# Reading the interface of a minibinder against LptC

LptC is a periplasmic component of the transporter that exports lipopolysaccharide toward the bacterial outer membrane. The target here came from an unclassified Candidatus Rokubacteria organism, and its sequence may represent just one domain.

Target sequence: MGVLVIRGYLAHESGDLAPSKADYRIKEVRLQEQQSARLQWRLVADQAEVFSREGKTVLRKVTITIEEPDRTWTVTGDEGDLHDATKDVEIRKNVVLTGSDGLRLETNTLRWQAKERRVWTNDPVTIFRDGAVIQGQGLEAWMADERTQVKGRLRATFAERPPGRSR

The site consisted mostly of beta strands, which offered backbone hydrogen bonds and a mixture of hydrophobic and charged side chains. The starting design was a 73-residue minibinder that met it with a helix, strands and loops.

Starting sequence: QFLLEIRDDDDDDDEEYTIVLERFDLSRIPAALMSFASGAADLIRRFIRNGGGTATDSSSNRTLEGSLERIRQ

In silico complex, binder last:
Amino acid sequence: MGVLVIRGYLAHESGDLAPSKADYRIKEVRLQEQQSARLQWRLVADQAEVFSREGKTVLRKVTITIEEPDRTWTVTGDEGDLHDATKDVEIRKNVVLTGSDGLRLETNTLRWQAKERRVWTNDPVTIFRDGAVIQGQGLEAWMADERTQVKGRLRATFAERPPGRSR
Amino acid sequence: QFLLEIRDDDDDDDEEYTIVLERFDLSRIPAALMSFASGAADLIRRFIRNGGGTATDSSSNRTLEGSLERIRQ
Repeated sequence: MGVLVIRGYLAHESGDLAPSKADYRIKEVRLQEQQSARLQWRLVADQAEVFSREGKTVLRKVTITIEEPDRTWTVTGDEGDLHDATKDVEIRKNVVLTGSDGLRLETNTLRWQAKERRVWTNDPVTIFRDGAVIQGQGLEAWMADERTQVKGRLRATFAERPPGRSR
Repeated sequence: QFLLEIRDDDDDDDEEYTIVLERFDLSRIPAALMSFASGAADLIRRFIRNGGGTATDSSSNRTLEGSLERIRQ
């Protein structure tokens, strides 16, 4: 089968290959939305490179904060992509999601598919909650589904407290 | 509070397991994430079009600050 394989290349007069030919660079990016002076969400990044022809913005050292009435969520990662047409978002490398309610999730890539309203990864995930640790080989969460699915072989250490009626 | 089923089984069974994490339900995040996703790219585009001044979305109080640097070519 024909496969496009990118072999390593050694010719580097390449500074002019301009592999990072972004059209614009924005340093010390702070992007936010407020409603009646109340923060709804914020994105902070060290750098955003905008590729206008590709409709894509590549972020560095990204922190996204989402404020809800009852909790705050924070996602961090070393890199991120914003896609103009689809509104898809991808966070990559050392991805950490934390909630003010005690959730912590670690993975290598976390993706938001806007059209399907789906958060997912195929990378290993580790989830920490209330002393429990859950490890899997993927994760999906759907907006219309009030459950988060962890995929693959699972390993979990969690709270033991059976529901119910103990004395 | 939640239901959790885990099968530790070496039976060549390749089934997925669903863990219900009611206290850590990620599905509640998507509403705020949708607002972020729908607005972020548009605001960046407008910021660039305005030459790097503070950009705002007229329909809401979305702002972008940063130091714009144009990369020729």

Every structure and every shift in binding described here came from computation, not experiment. Each trial mutated the binder and compared the result with the parent sequence, meaning the best design up to that point.

## Trial 1: Phe24→Trp, Leu64→Lys, Glu65→Ala and Arg70→Tyr

In the presence of these four mutations, predicted binding appeared diminished. In the parent sequence, loop residue Phe24 had rested on target Leu103, while strand residues Leu64, Glu65 and Arg70 had met target Leu31, Arg30 and Tyr24, respectively. The variant could not be placed confidently on LptC. Putting a charged lysine against a leucine may have been costly, but no mutation could be singled out.

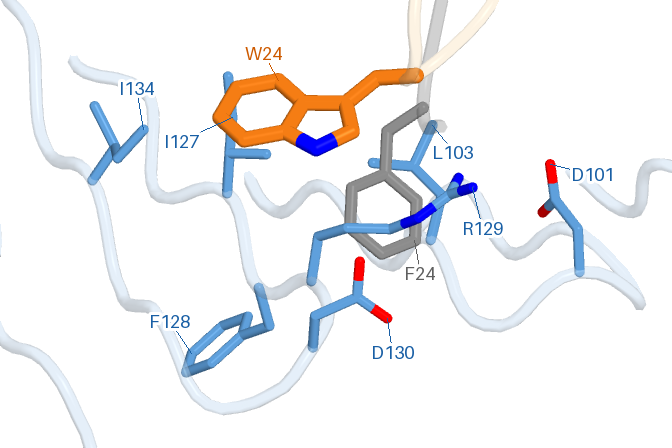
Phe24→Trp near target Leu103, Ile127 and Arg129, with the old side chain in gray, the new one in orange and target residues in blue. Throughout, dashed lines are the polar contacts of just the one model drawn; the description keeps to bonds found in a majority of the models.

## Trial 2: Phe24→Met and Met34→Ile

With Phe24→Met and Met34→Ile applied, modelled binding was maintained. The flexible methionine at position 24 kept target Leu103 and also reached Ile127. In the helix, Met34 had lain against target Trp112, Ala114 and Arg117, whereas the shorter isoleucine only grazed Trp112 and Arg117. Gain and loss may have cancelled, and the parent sequence stayed.

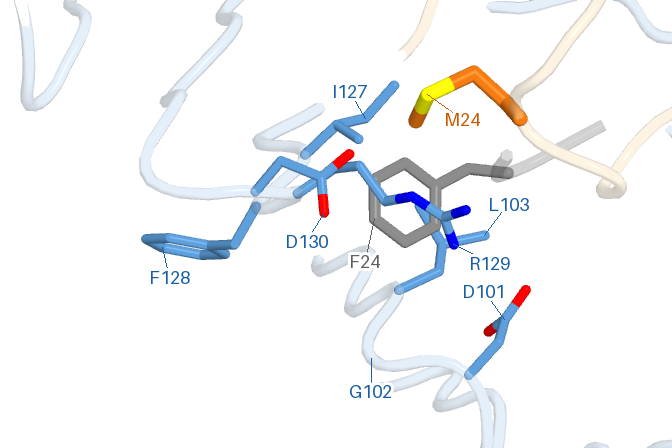
Phe24→Met beside target Leu103, Ile127 and Arg129.

## Trial 3: Ile48→Trp

Variant Ile48→Trp behaved as a compromised binder in the prediction. The helix's Ile48 had fitted against target Tyr24 and Val50, and with tryptophan no reliable binding arrangement emerged. The large, rigid indole ring probably needed more room than this spot offered.

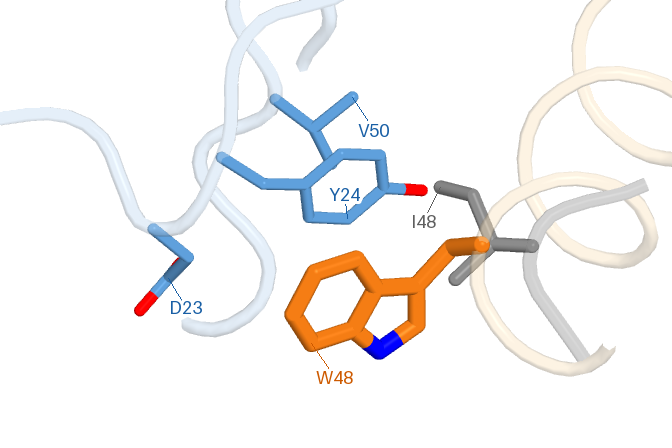
Ile48→Trp with target Asp23, Tyr24 and Val50.

## Trial 4: Arg23→Trp

Arg23→Trp made essentially no difference to computed binding. This loop arginine had hardly touched target Arg129. Tryptophan lay against both Arg129 and Ile134, and binder Leu21 also picked up Ile134. Aromatic rings can stack well on arginine, but the added contact brought no clear benefit, and the mutation was left behind.

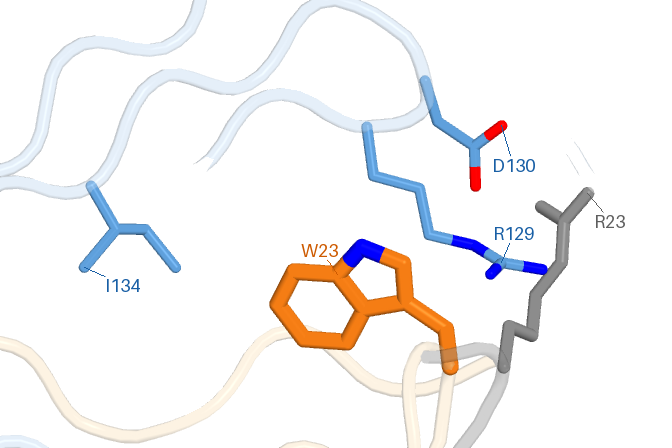
Arg23→Trp next to target Arg129, Asp130 and Ile134.

## Trial 5: Tyr17→Phe and Gln73→Glu

The combination of Tyr17→Phe and Gln73→Glu was predicted to be neutral for binding. Strand residue Tyr17 had leaned on target Leu154, and the terminal Gln73 had brushed target Lys21. Neither replacement held a steady contact, which suggested that those interactions contributed little. Neither was kept.

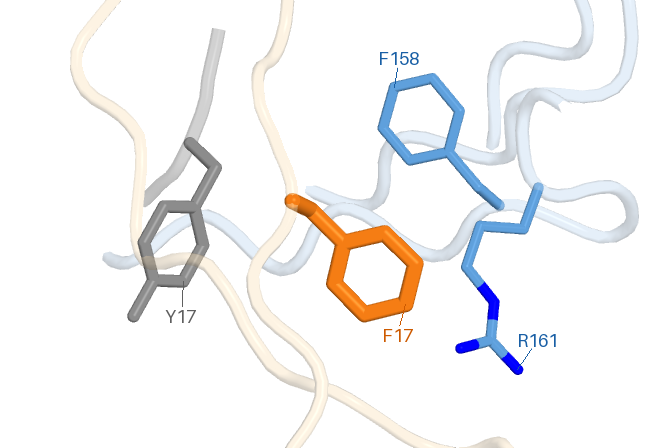
Tyr17→Phe with target Phe158 and Arg161, the old binder superimposed on the new pose.

## Trial 6: Arg45→Lys

In the presence of Arg45→Lys, modelled binding appeared unaffected. From the helix, Arg45 had formed a salt bridge with target Asp84 while sitting near the similarly charged target Lys87. Lysine preserved the bridge and was no longer close to Lys87. Either positive side chain seemed to serve, and arginine remained.

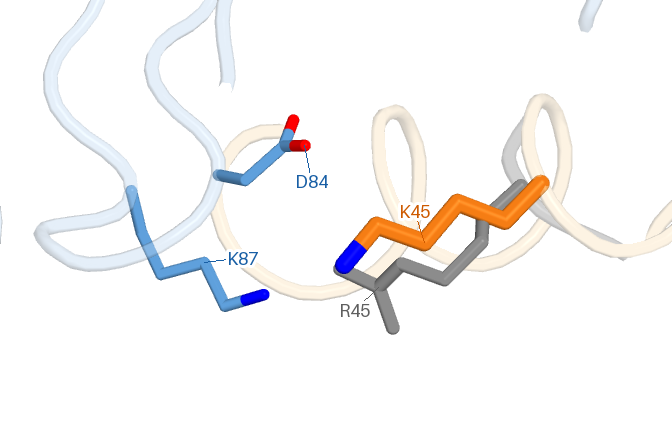
Arg45→Lys alongside target Asp84 and Lys87.

## Trial 7: Phe36→Ile and Ile71→Leu

With Phe36→Ile and Ile71→Leu applied, predicted binding was greatly enhanced, and this variant became the parent sequence. The helix's Ile36 retained the phenylalanine's hydrophobic partners, target Trp41, Leu43 and Ile64, but gave up Val89. Near the binder's end, Leu71 did what isoleucine had done, lying along target Ala22 through Arg25 with a backbone hydrogen bond to Asp23.

Elsewhere, binder Phe24 reached target Ile127, binder Met34 reached target Met143, and binder Arg28 formed a salt bridge with target Glu68. A smaller side chain at 36 may have let the helix settle better, although the two mutations were never tested separately.

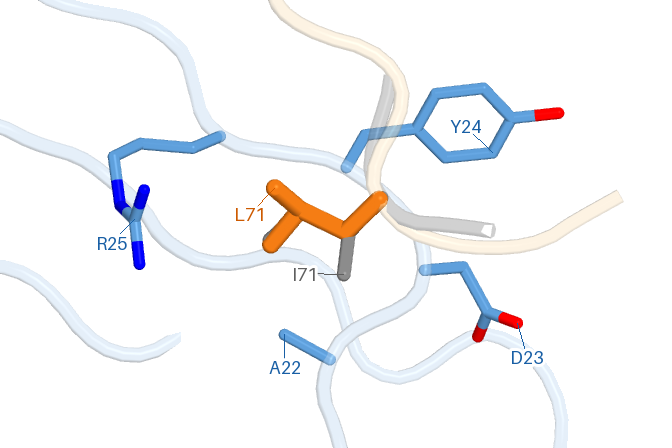
Ile71→Leu against target Ala22, Asp23, Tyr24 and Arg25.

## Trial 8: Asp25→His and Thr63→Phe

The variant carrying Asp25→His and Thr63→Phe was computed to be a poorer binder. In the loop, histidine kept the aspartate's contact with target Glu146 but lost its salt bridge to target Arg71. Strand residue Phe63 retained the backbone bond to target Gln32 and added packing on Gln32 and Gln34. Meanwhile, binder Ile19 and Leu21 lost backbone bonds to target Val150 and Thr148. That loosened strand pairing may have outweighed the new packing.

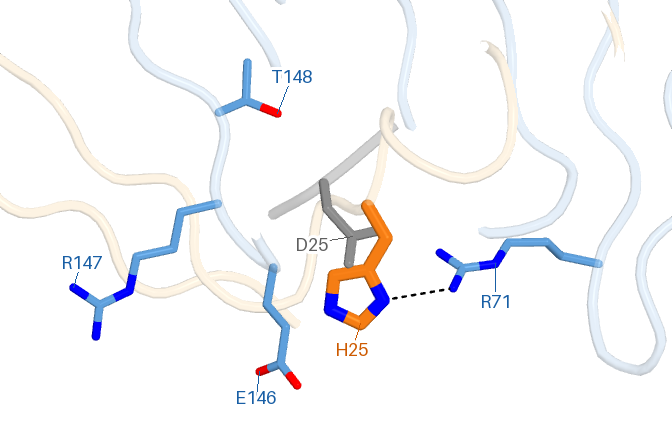
Asp25→His near target Arg71, Glu146, Arg147 and Thr148.

## Trial 9: Leu71→Phe

Leu71→Phe made predicted binding weaker. Phenylalanine still touched target Ala22, Tyr24 and Arg25, but both the packing and the backbone hydrogen bond with target Asp23 disappeared. Isoleucine and leucine had each supported that bond, so the bulkier ring probably nudged the binder's backbone away from the target strand.

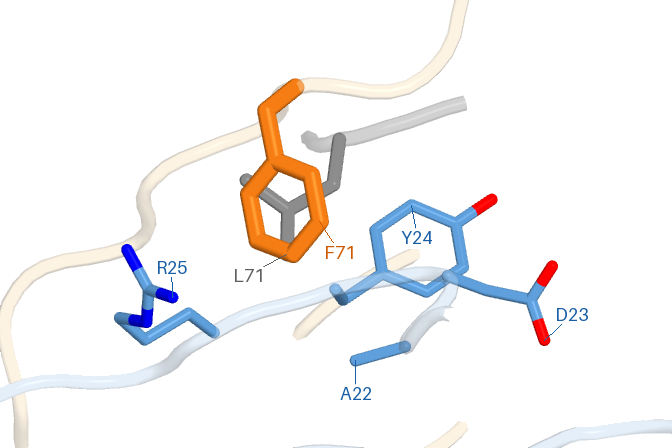
Leu71→Phe with target Ala22, Asp23, Tyr24 and Arg25.

## Trial 10: Asp25→Asn

The Asp25→Asn change helped computed binding and entered the parent sequence. Aspartate had paired with target Arg71 and pressed against target Glu146. Asparagine made only glancing contact with these residues and with target Trp73 and Thr148, and binder Arg28 lost its salt bridge to target Glu68.

The contacts alone did not explain the gain. Removing a negative charge beside Glu146 while keeping a small side chain may have helped. Histidine had also removed that charge, but it was larger and came with another mutation.

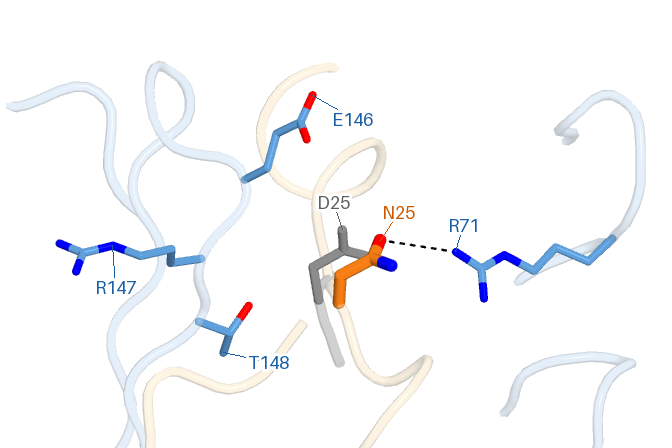
Asp25→Asn among target Arg71, Glu146, Arg147 and Thr148.

## Trial 11: Phe47→Met and Glu65→Thr

In the presence of Phe47→Met and Glu65→Thr, modelled binding appeared enhanced, and both were carried forward. The helix's Met47 rested on target Ile26, as phenylalanine had, and binder Ile44 now joined it there. Thr65 preserved the backbone bond to target Arg30. Methionine's flexibility may have eased the packing, and threonine's preference for beta strands may have steadied the pairing, but their contributions could not be separated.

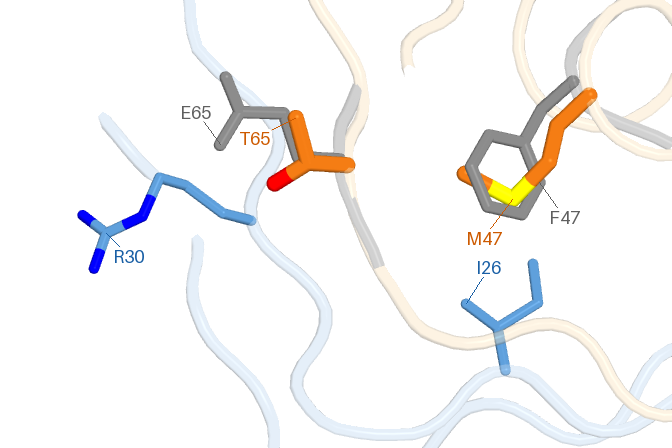
Glu65→Thr and Phe47→Met with target Arg30 and Ile26.

## Trial 12: Arg23→Gly and Ala41→Thr

With Arg23→Gly and Ala41→Thr applied, binding was expected to stay about the same, so the parent sequence stood. Neither arginine nor glycine at loop position 23 had a steady target partner. In the helix, threonine sat against target Asp84 just as alanine had. Together with the earlier tryptophan, this suggested that position 23 was broadly tolerant.

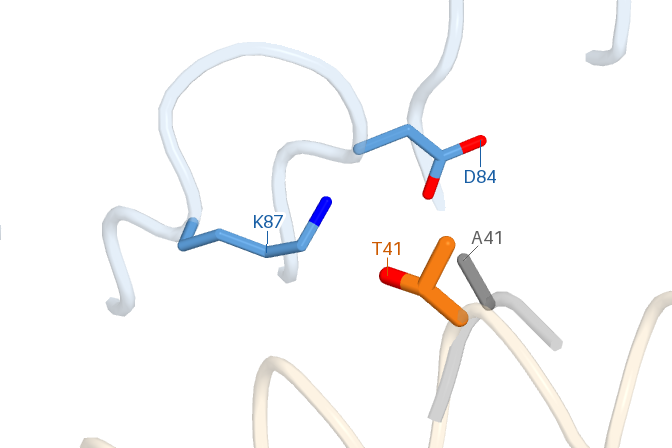
Ala41→Thr beside target Asp84 and Lys87.

## Trial 13: Phe2→Tyr and Arg62→Leu

The variant with Phe2→Tyr and Arg62→Leu behaved, in the prediction, much like the parent sequence and was not adopted. Near the binder's start, Phe2 had contacted target Arg129, Ala132 and Ile134, whereas tyrosine met Phe158. On the strand, Leu62 gave up arginine's salt bridge with target Glu33 but still touched that residue and added Trp41. Hydrophobic contact may have compensated for the missing charge pair.

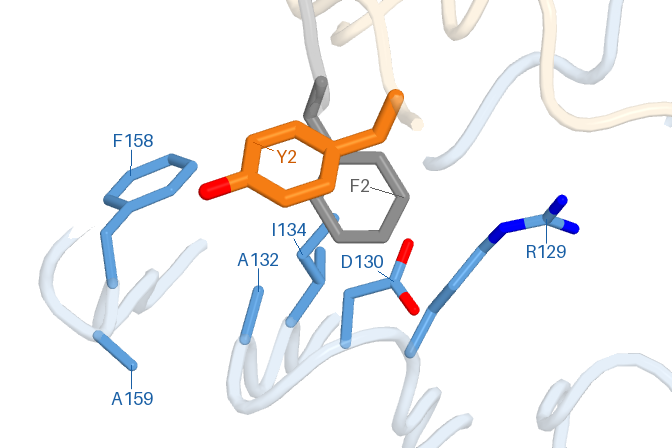
Phe2→Tyr with target Arg129, Ala132, Ile134 and Phe158.

## Trial 14: Phe2→Leu, Ile19→Thr, Leu33→His and Leu43→Ile

Together, these four mutations made predicted binding much weaker, and the binder shifted on LptC. The helix's Leu33 had rested on target Trp112, but histidine instead lay among target Ile64, Ile66, Trp73, Thr74 and Val75, hydrogen bonding to Trp73's backbone. Strand residue 19 lost its backbone bond to target Val150 and its contact with Leu154.

Leu2 traded the phenylalanine's packing for backbone bonds to target Ala159 and Glu160, and Ile43 firmed up a faint contact with target Leu31. A polar histidine in hydrophobic surroundings was a plausible liability, though not an isolated one.

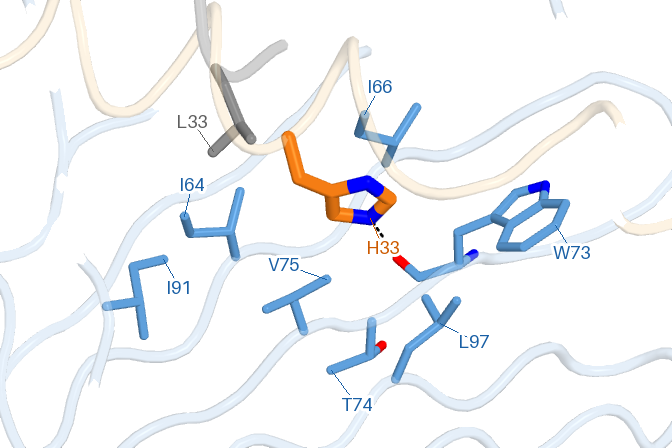
Leu33→His near target Ile64, Ile66, Trp73, Thr74 and Val75.

## Trial 15: Tyr17→Val and Pro30→Leu

The combination of Tyr17→Val and Pro30→Leu badly hurt computed binding and moved the binder on the target. Val17 kept the strand's backbone bond to target Gly152 and added contact with Leu154. Early in the helix, Pro30 had nestled against target Trp112, Val119 and Met143, whereas leucine met Leu97 and Val119. Binder Leu26 also lost target Val119. Proline's compact ring may have set the local geometry, although the valine could have contributed to the decline.

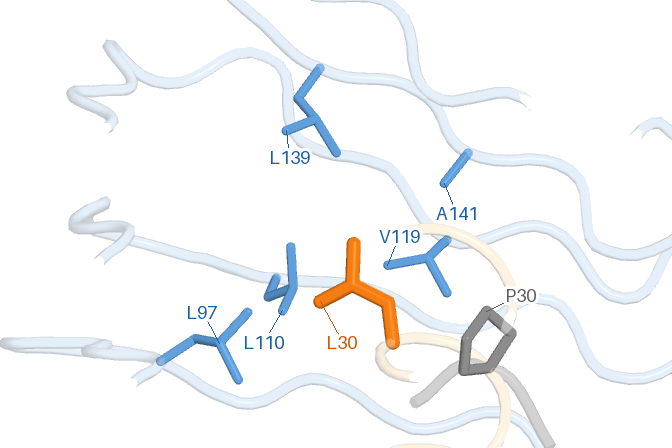
Pro30→Leu with target Leu97, Val119, Leu139 and Ala141, the old binder superimposed on the new pose.

## Trial 16: Glu16→Ser, Leu21→Tyr, Ala32→Val and Asn61→Gly

In the presence of these four mutations, predicted binding appeared enhanced, and all entered the parent sequence. In the loops, Ser16 lost glutamate's contact with target Gly152, while Tyr21 exchanged leucine's faint contacts around target Ile127 and Val150 for a faint one with Arg129.

The helix's Val32 met target Trp41 and Ile66, as alanine had. Gly61 preserved the strand's backbone bond to target Gln34, and neighboring binder Arg62 gained target Trp41. Valine may have filled its hydrophobic niche better, but the contacts gave no clear explanation.

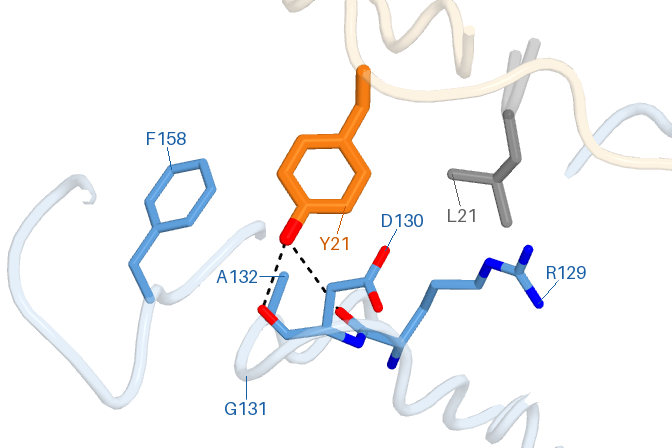
Leu21→Tyr near target Arg129, Ala132 and Phe158, the old binder superimposed on the new pose.

## Trial 17: Gly66→Leu and Glu69→Asp

With Gly66→Leu and Glu69→Asp applied, modelled binding was sharply reduced, and no dependable placement on LptC remained. Gly66 had linked the binder's strands, skimming target Ile26, Lys27 and Glu28. Glu69 had held target Arg25 through both a backbone bond and a salt bridge. Leucine may not have tolerated a backbone shape available to glycine, or the shorter aspartate may have suited the strand and its salt bridge less well.

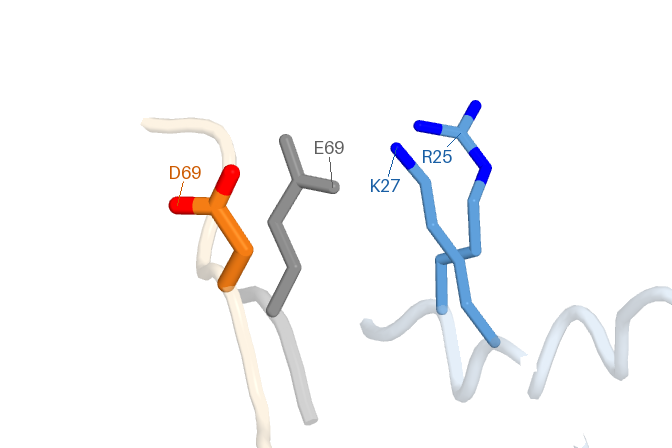
Glu69→Asp with target Arg25 and Lys27, the variant superimposed on the earlier design's pose.

## Trial 18: Leu26→Ala and Ala37→Thr

The variant carrying Leu26→Ala and Ala37→Thr was predicted to be a weaker binder. Loop residue Leu26 had reached target Val119 and Ala141, while alanine merely brushed Glu68 and Arg71. Binder Ser27 also lost its hydrogen bonds to those last two target residues. In the helix, Thr37 kept alanine's contact with target Lys87. Loss of the loop's hydrophobic anchor seemed the likelier cause, though it was not tested alone.

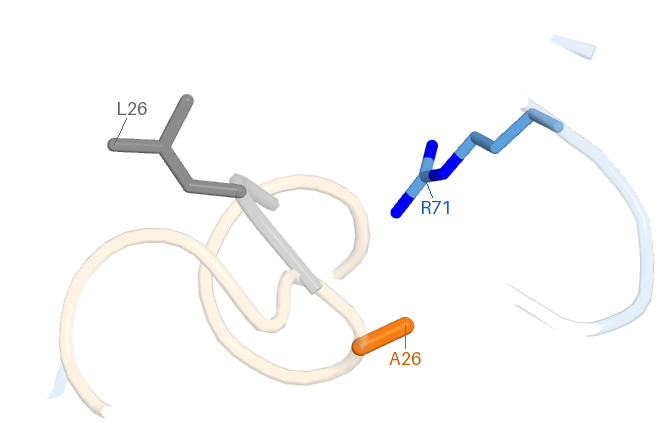
Leu26→Ala with target Arg71, the old binder superimposed on the new pose.

## The resulting design

The best design came from trial 16 and also carried Phe36→Ile, Ile71→Leu, Asp25→Asn, Phe47→Met and Glu65→Thr. Its predicted binding was far better than that of the start, with a confidently modelled interface.

Final sequence: QFLLEIRDDDDDDDESYTIVYERFNLSRIPAVLMSIASGAADLIRRMIRNGGGTATDSSSGRTLTGSLERLRQ

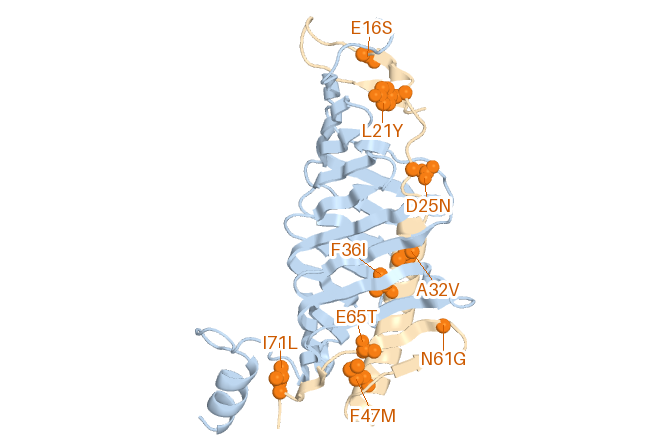
The final complex, with the target in pale blue, the binder in pale orange and side chains that differ from the start as orange spheres.

## What LptC wants from a binder

The predictions favored a helix presenting modestly sized hydrophobic side chains. Binder Ile29, Val32 and Ile36 covered the patch formed by target Trp41, Leu43, Ile64, Ile66 and Trp73. Binder Pro30, Leu33 and Met34 gathered on target Trp112, while binder Ile44, Met47 and Ile48 covered target Tyr24, Ile26 and Val50. The preceding loop did best with hydrophobic anchors at 24 and 26 and a small, neutral asparagine at 25.

They also favored sustained backbone pairing between binder residues 61 to 71 and the target strand running from Asp23 to Gln34. The best design had threonine at 65, glycine at 66, glutamate at 69 facing target Arg25, and leucine at 71.

The clearest things to avoid were bulky aromatics at binder positions 48 and 71. Variants that replaced Pro30 or Gly66, made position 33 polar, or shortened 26 or 69 also fared poorly, though always alongside other mutations. Overall, the predictions favored good fit and intact backbone pairing over simply adding contacts or salt bridges.